Side-chain replacements in a minibinder against archaeal elongation factor 1-beta

The binder covered a patch of archaeal elongation factor 1-beta made of β-strands and two loops. One loop presented a phenylalanine, the other carried acidic residues and a proline, and the strands offered a mix of hydrophobic and charged side chains. All structures and binding outcomes here were predicted, with no experimental measurements behind them.

Target sequence: MAEVIITFKVMPDSPETDMEELEKTVKEKISKFAGKAEFKSNLEEIAFGLKAFNITFVMDENKGSTDSLESDITNLENVNSVEVTDIRRALG

Starting binder, 67 residues: SSREFQRVFRELMRVARELGLPEFMRKMQIEFDKVMDRIRKGRMSDKILNAVILTLRQMIAKLRAMQ

Here is the predicted structure of the unmutated complex.
């Protein structure tokens, strides 16, 4: 079964958002969804003190759409939006 | 939208000017130029721009509370 490599960009509501705590919460949600605890992430400076973080994870292709995960993350208190910025098949 | 971003930025600068905050205005102009550059280069999605606009509205609200 093939795996897919997915990258989310998560935008907080405010430049005052604790990005470290937000990243931790998002990782927990992704880990529960994908069943894996390995991530690659980075903070991206946007403007006006606002930051985004980009997070890349792997999931089994058979898990289907990430729509419910995206909704769960978007519904977090300090999240403005979640955007899927990259999807790739992990063939080796 | 880019039009909305620019309109909200102008309001931020108007309020900052009324409060006499020239260093804040200078810093905000730098940030505005960063956003316009990302827009010109096609590196500003609608979702990111909406988050920026929300941040500007929050800044305006904070400045108005200082009046």
């Amino acid at each position: 079964m093939a795996e897919v490599i997915i990258t989310f960009k998560v935008m907080p509501d405010s430049p005052e958002t604790d990005m470290e705590e937000l990243e931790k919460t998002v990782k927990e949600k992704i880990s529960k969804f994908a069943g894996k605890a390995e991530f690659k992430s980075n903070l991206e400076e946007i403007a006006f003190g606002l930051k985004a973080f980009n997070i890349t994870f792997v999931m089994d292709e058979n898990k289907g759409s990430t729509d419910s995960l995206e909704s769960d993350i978007t519904n977090l208190e300090n999240v403005n939006s979640v955007e899927v910025t990259d999807i790739r098949r992990a063939l080796g | 939208s880019s039009r909305e971003f620019q309109r909200v930025f102008r309001e931020l600068m108007r309020v900052a000017r009324e409060l006499g905050l020239p260093e804040f205005m200078r810093k905000m102009q730098i940030e505005f130029d960063k956003v316009m550059d990302r827009i010109r280069k096609g590196r500003m999605s609608d979702k990111i721009l909406n988050a920026v606009i929300l941040t500007l509205r929050q800044m305006i609200a904070k400045l108005r509370a200082m009046q």

In the starting model, binder residues F5 and F9 of helix 1, M28, E31 and V35 of helix 2, and V52, L56 and M59 of helix 3 gathered around target F48. Helix 3 also ran across target M11 and N80 toward the loop bearing D13 and E16. Each mutant was made from the best design so far, called the baseline, and compared with it.

(1) In the model, M28Q, I30G and L54S together appeared to leave the binder far better at binding the target. In helix 2, binder Q28 lay against target F48 as methionine had, and position 30 made no lasting contact in either form. In helix 3, binder L54 had rested on target D13, whereas serine only grazed D13 and N80. A small hydroxyl group may suit this polar patch better than leucine, although no replacement was isolated. All three were carried into the new baseline.

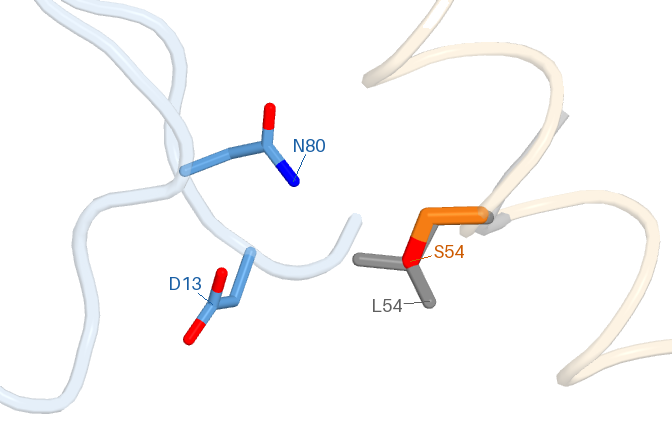
Binder L54S near target D13 and N80, with the old side chain in gray, the new one in orange and target residues in blue. Throughout, dashed lines are the polar contacts of just the one model drawn; the discussion ignores those that don't recur across predictions.

(2) The modeled complex suggested that F32Y with I48D loosened binding relative to the baseline. Binder position 32, in helix 2, only brushed target F48 with either ring. In helix 3, binder I48 had packed against target K9, M11 and I46. Aspartate kept the latter two and formed a salt bridge with K9, but sat near the like charge of target E44. Elsewhere, binder R38 gained a hydrogen bond to the target I46 backbone, while contacts with target N80, S81 and E83 were lost. Repulsion and these losses may have outweighed the gains. The baseline was kept.

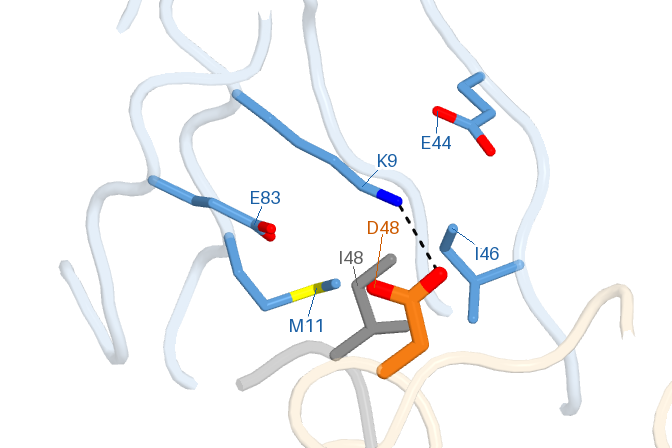
Binder I48D among target K9, M11, E44, I46 and E83.

(3) The predicted affinity of the V35D, S45T and A51I mutant sank far below the baseline. Binder V35 had touched target F48, the binder's loop residue S45 had hydrogen-bonded to target E83, and binder A51 had sat against target M11 and N80. The mutant could not be placed reliably, so its contacts were unknown. A charge beside the phenylalanine and crowding at binder position 51 were both plausible causes.

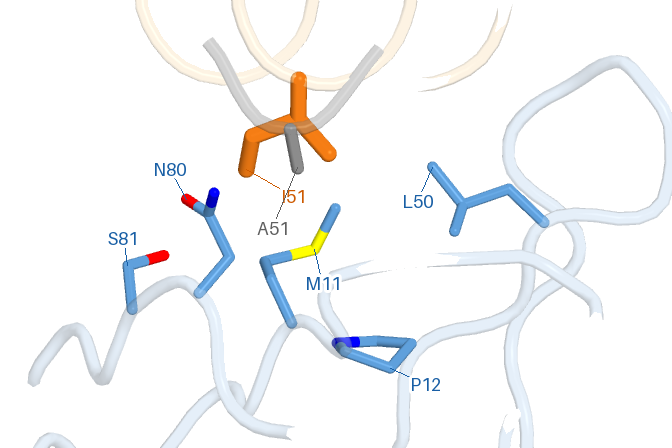
Binder A51I with target M11, P12, L50, N80 and S81.

(4) For I48D with S54L, the prediction was a probable loss in affinity. Binder D48 again paired with target K9 close to target E44, and the restored binder L54 settled on target D13. Binder R38 gained a bond to the target I46 backbone but lost its salt bridge to E44. The contacts of binder S45 with target E83 and of binder K47 with target S81 also disappeared. Aspartate had now accompanied two setbacks, suggesting a poor fit, though neither mutant tested it alone.

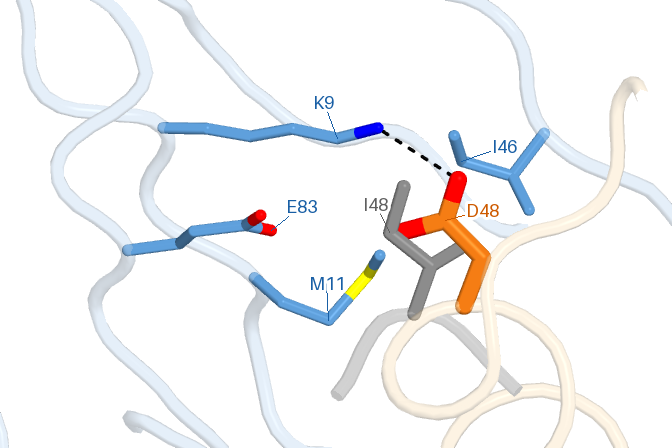
Binder I48D with target K9, M11, I46 and E83.

(5) In the model, K47L with I48S appeared to leave the binder no better or worse at binding. Early in helix 3, binder L47 still lay on target S81 and E83 but lacked lysine's hydrogen bond to the target V82 backbone. Binder S48 touched target M11 and no longer reached K9 or I46. Binder R38 gained a bond to the target E45 backbone while approaching the like charge of target K9. The changes may have been individually mild or may have offset each other. Neither replacement was retained.

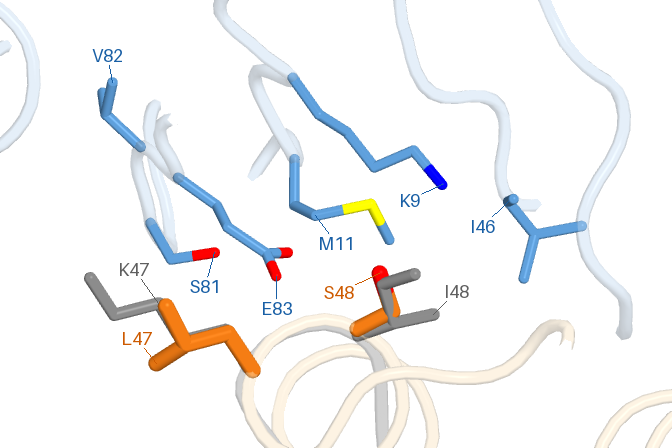
Binder K47L and I48S with target K9, M11, I46, S81, V82 and E83.

(6) The modeled complex indicated that M59I with K62N weakened binding. Late in helix 3, binder M59 had packed against target F48, which the shorter, branched isoleucine hardly reached. Neutral N62 lost the salt bridge that binder K62 had made with target E16. Both sites seemed to benefit from a long side chain, but their shares in the loss could not be separated.

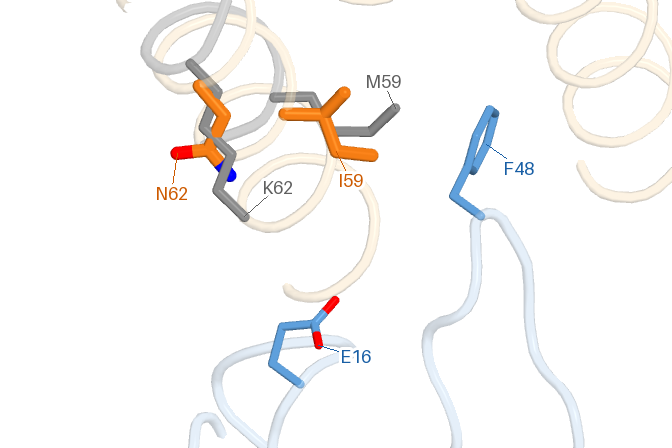
Binder M59I and K62N with target E16 and F48.

(7) The computed affinity of the K47T, V52Y and Q58W mutant fell far below the baseline. In helix 3, binder K47 and Q58 had hydrogen-bonded to the backbone of target V82 and D13, respectively, and binder V52 had adjoined target F48. No dependable arrangement of the new complex emerged. Tyrosine may have taken space needed by the phenylalanine, or the other replacements may have removed the backbone bonds.

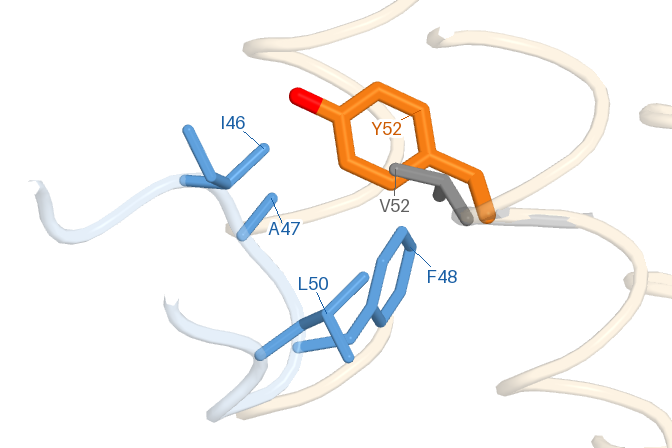
Binder V52Y with target I46, A47, F48 and L50.

(8) A loss in affinity was the predicted result of F32M, N50G and L56G. Binder positions 32 and 50 stayed in marginal contact with target F48 and N80, respectively, but binder G56 lost leucine's packing against F48. New contacts of binder R38, R43 and T55 with target I46, E44 and L50, in that order, apparently did not compensate. Besides leaving a gap by the aromatic ring, the flexible glycines may have destabilized helix 3.

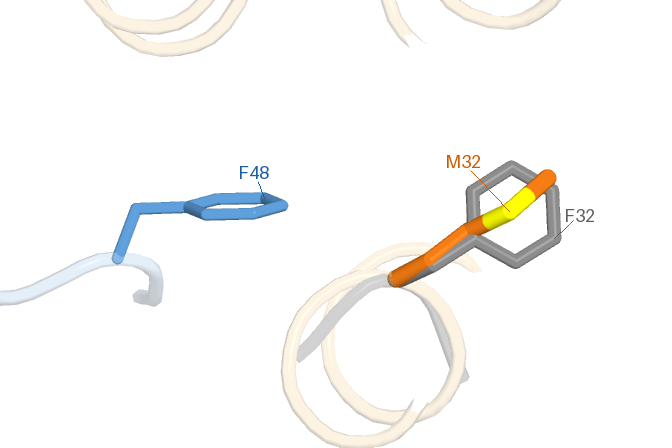
Binder F32M beside target F48.

(9) In the model, V15L with S54L appeared to make the binder worse at binding. Binder position 15, in helix 1, had no persistent target contact before or after. Binder L54 pressed on target D13, where serine had only skimmed D13 and N80. This fitted the idea that covering a carboxylate with a hydrophobic group is costly, although an effect of V15L on the binder's fold could not be excluded.

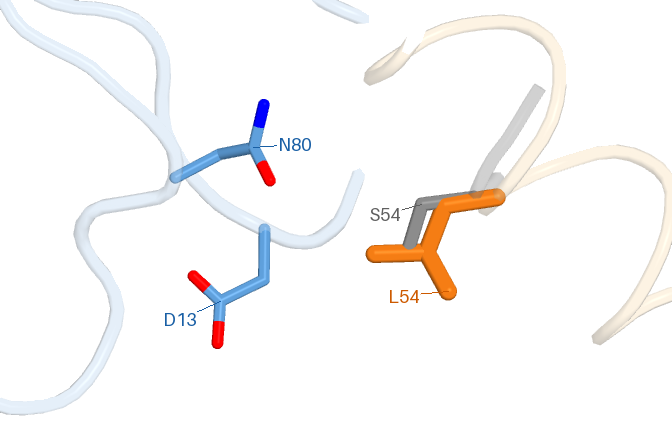
Binder S54L near target D13 and N80.

(10) The modeled complex suggested that K47L with S54L greatly loosened binding. Binder L47 remained on target S81 and E83 without the bond to the V82 backbone, and this time binder L54 only grazed target D13 and N80. The unchanged binder A51 lost its packing against target M11 and N80, hinting that helix 3 sat less snugly. K47L had been tolerated alongside I48S, so its presence alone did not account for so large a drop.

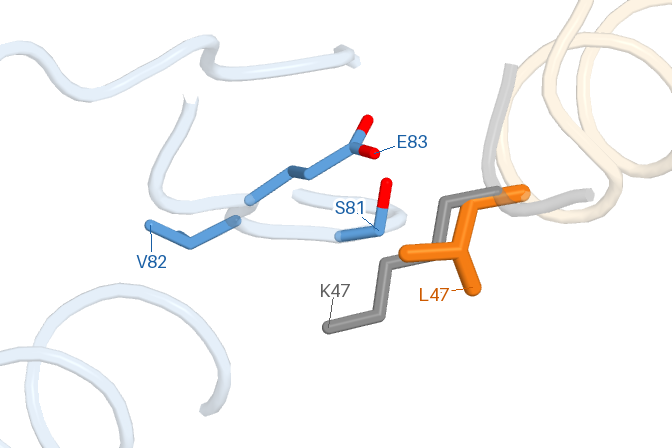
Binder K47L with target S81, V82 and E83.

(11) The expected affinity of the A51W and L56N mutant dropped far below the baseline. Binder W51 lay against target D13 and S14 instead of occupying alanine's place on M11 and N80. Binder S45 and K47 lost their hydrogen bonds to the target, and K47 also left target S81, as if the bulky ring had displaced the helix. Binder N56 still met target F48, though an amide offers a less hydrophobic surface than leucine.

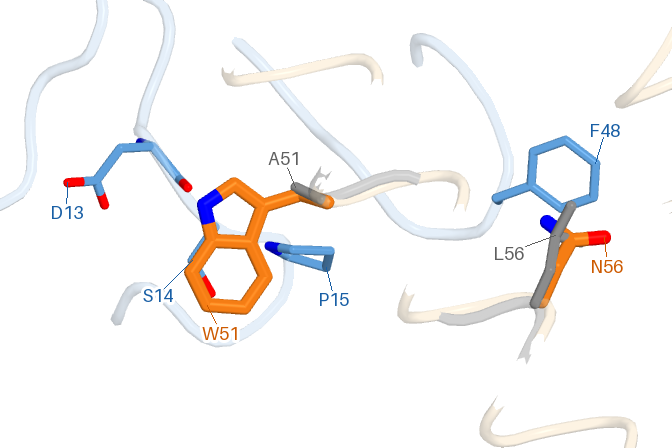
Binder A51W and L56N with target D13, S14, P15 and F48, the old binder being laid onto the new pose.

(12) For R38Y, K47R and A51T, the prediction was a large loss in affinity. Binder R38, in helix 2, had formed a salt bridge with target E44 that tyrosine could not reproduce. The other replacements enlarged binder K47, which had bonded to the target V82 backbone, and binder A51, which had rested on target M11 and N80. The mutant's placement was too uncertain for contacts to identify the cause.

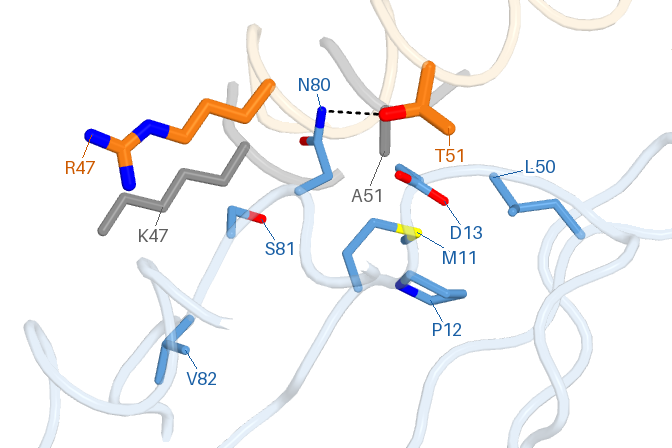
Binder A51T and K47R with target M11, P12, D13, L50, N80, S81 and V82.

(13) In the model, S45Q with A51T appeared to leave the binder much worse at binding. Binder T51 kept alanine's contacts, added target L50 and hydrogen-bonded to target N80. However, binder Q45 scarcely reached target E83, losing serine's hydrogen bond, and binder K47 lost its bond to the target V82 backbone. The extra contact at position 51 may have come at the expense of the neighboring fit, or glutamine may have disturbed the binder's loop.

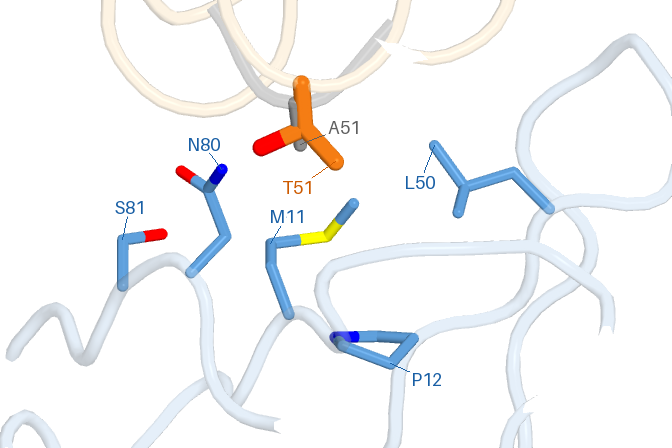
Binder A51T with target M11, P12, L50, N80 and S81.

(14) The modeled complex pointed to much looser binding with E31Q, S54T and K62L. Like glutamate, binder Q31 packed against target F48 and hydrogen-bonded to its backbone, and binder T54 stayed at the fringe of target D13 and N80. The clear difference was that binder L62 gave up the salt bridge with target E16. This echoed mutant 6, but the contacts did not fully explain the size of the loss.

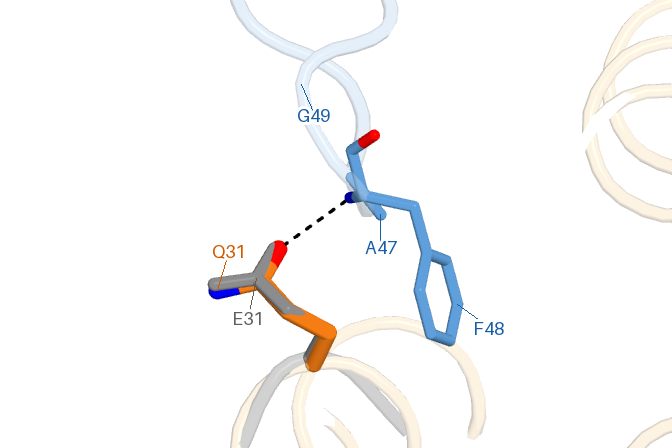
Binder E31Q with target A47, F48 and G49.

(15) The predicted affinity of the Q28P, A51Y and Q58H mutant lay far below the baseline. Binder Q28 had touched target F48, binder A51 had met target M11 and N80, and binder Q58 had bonded to the target D13 backbone. The model gave no trustworthy placement for comparison. Proline may have disrupted helix 2, and tyrosine probably needed more room than alanine's site offered.

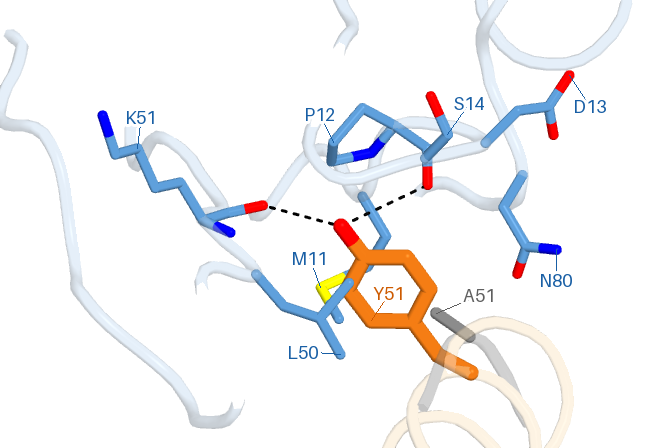
Binder A51Y with target M11, P12, D13, S14, L50, K51 and N80.

(16) A gain in affinity was the predicted result of I48T with L56I. Binder T48 kept isoleucine's packing against target M11 and I46 but not K9, and binder I56 stayed against target F48. Binder R38 came near the like charge of target K9. Threonine, branched like isoleucine but more polar, may suit a hydrophobic spot bordered by charges. The contacts did not clearly explain the gain or assign it to either replacement. Both entered the new baseline.

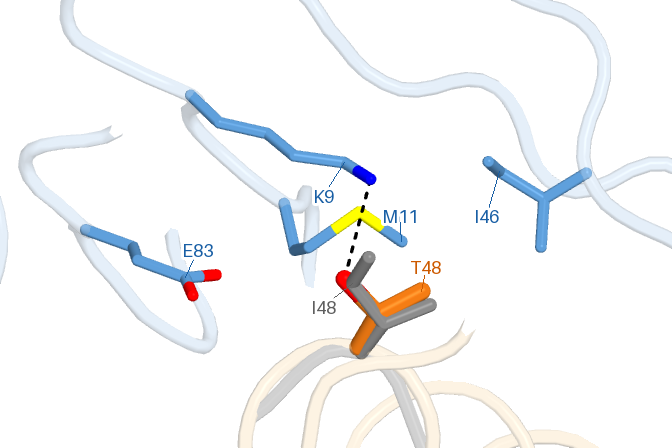
Binder I48T with target K9, M11, I46 and E83.

(17) In the model, S45D, A51G and I56H appeared to make the binder far worse at binding, and the complex could not be modeled with confidence. Aspartate replaced the binder serine that had hydrogen-bonded to target E83, possibly introducing repulsion. Glycine removed the methyl group that had rested on target M11 and N80, and histidine put a polar ring where isoleucine had met target F48. Any of these could have contributed.

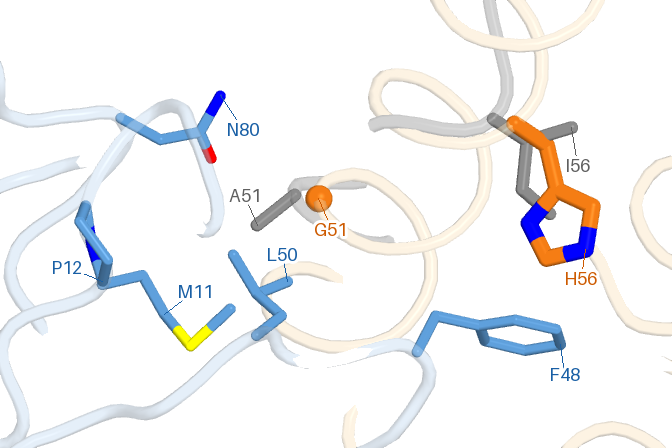
Binder A51G and I56H with target M11, P12, F48, L50 and N80.

(18) The modeled complex suggested that Q28E, F32Y and K47F loosened binding. Binder E28 still lay against target F48, and binder Y32 remained at the edge of that ring. Binder F47 covered target S81 and added E83, but lost lysine's hydrogen bond to the target V82 backbone. That loss may have mattered, as may the more negative charge of a binder facing an acidic surface. The baseline was kept.

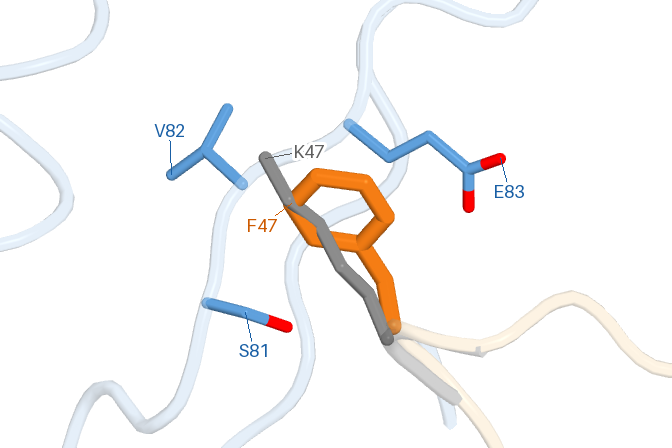
Binder K47F with target S81, V82 and E83.

The best design overall was mutant 16, which carried M28Q, I30G, I48T, L54S and L56I. It was predicted to bind far better than the starting design, and its interface was modeled with confidence.

Final binder: SSREFQRVFRELMRVARELGLPEFMRKQQGEFDKVMDRIRKGRMSDKTLNAVISTIRQMIAKLRAMQ

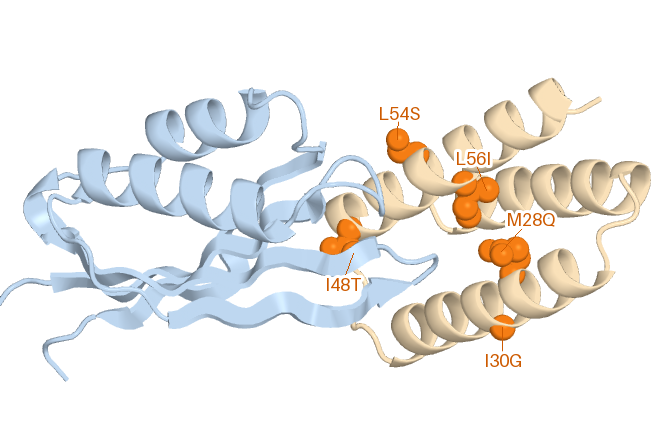
The whole final complex, with the target in pale blue, the binder in pale orange and side chains that differ from the start as orange spheres.

The predictions favored a largely hydrophobic pocket for target F48, formed by binder F5, F9, V35, V52, I56 and M59, with Q28 alongside and E31 bonding to the target backbone. Along helix 3, they favored threonine at binder position 48 against target M11 and I46, alanine at 51 against target M11 and N80, and a small polar serine at 54 near target D13, while binder T55 rested on target P15. Polar side chains secured the perimeter: binder R38 and K62 supplied positive charges for target E44 and E16, binder S45 bonded to target E83, and binder K47 and Q58 reached the backbone of target V82 and D13.

Because replacements always came in combination, these preferences remained inferences. The most consistent warning concerned binder A51, since every mutant that enlarged or shrank it was predicted to bind far worse. The predictions also argued against aspartate at binder position 48, leucine at 54, glycine or polar residues at 56, and removal of the positive charge at 62. An added salt bridge or hydrogen bond did not ensure a predicted gain when neighboring contacts were lost.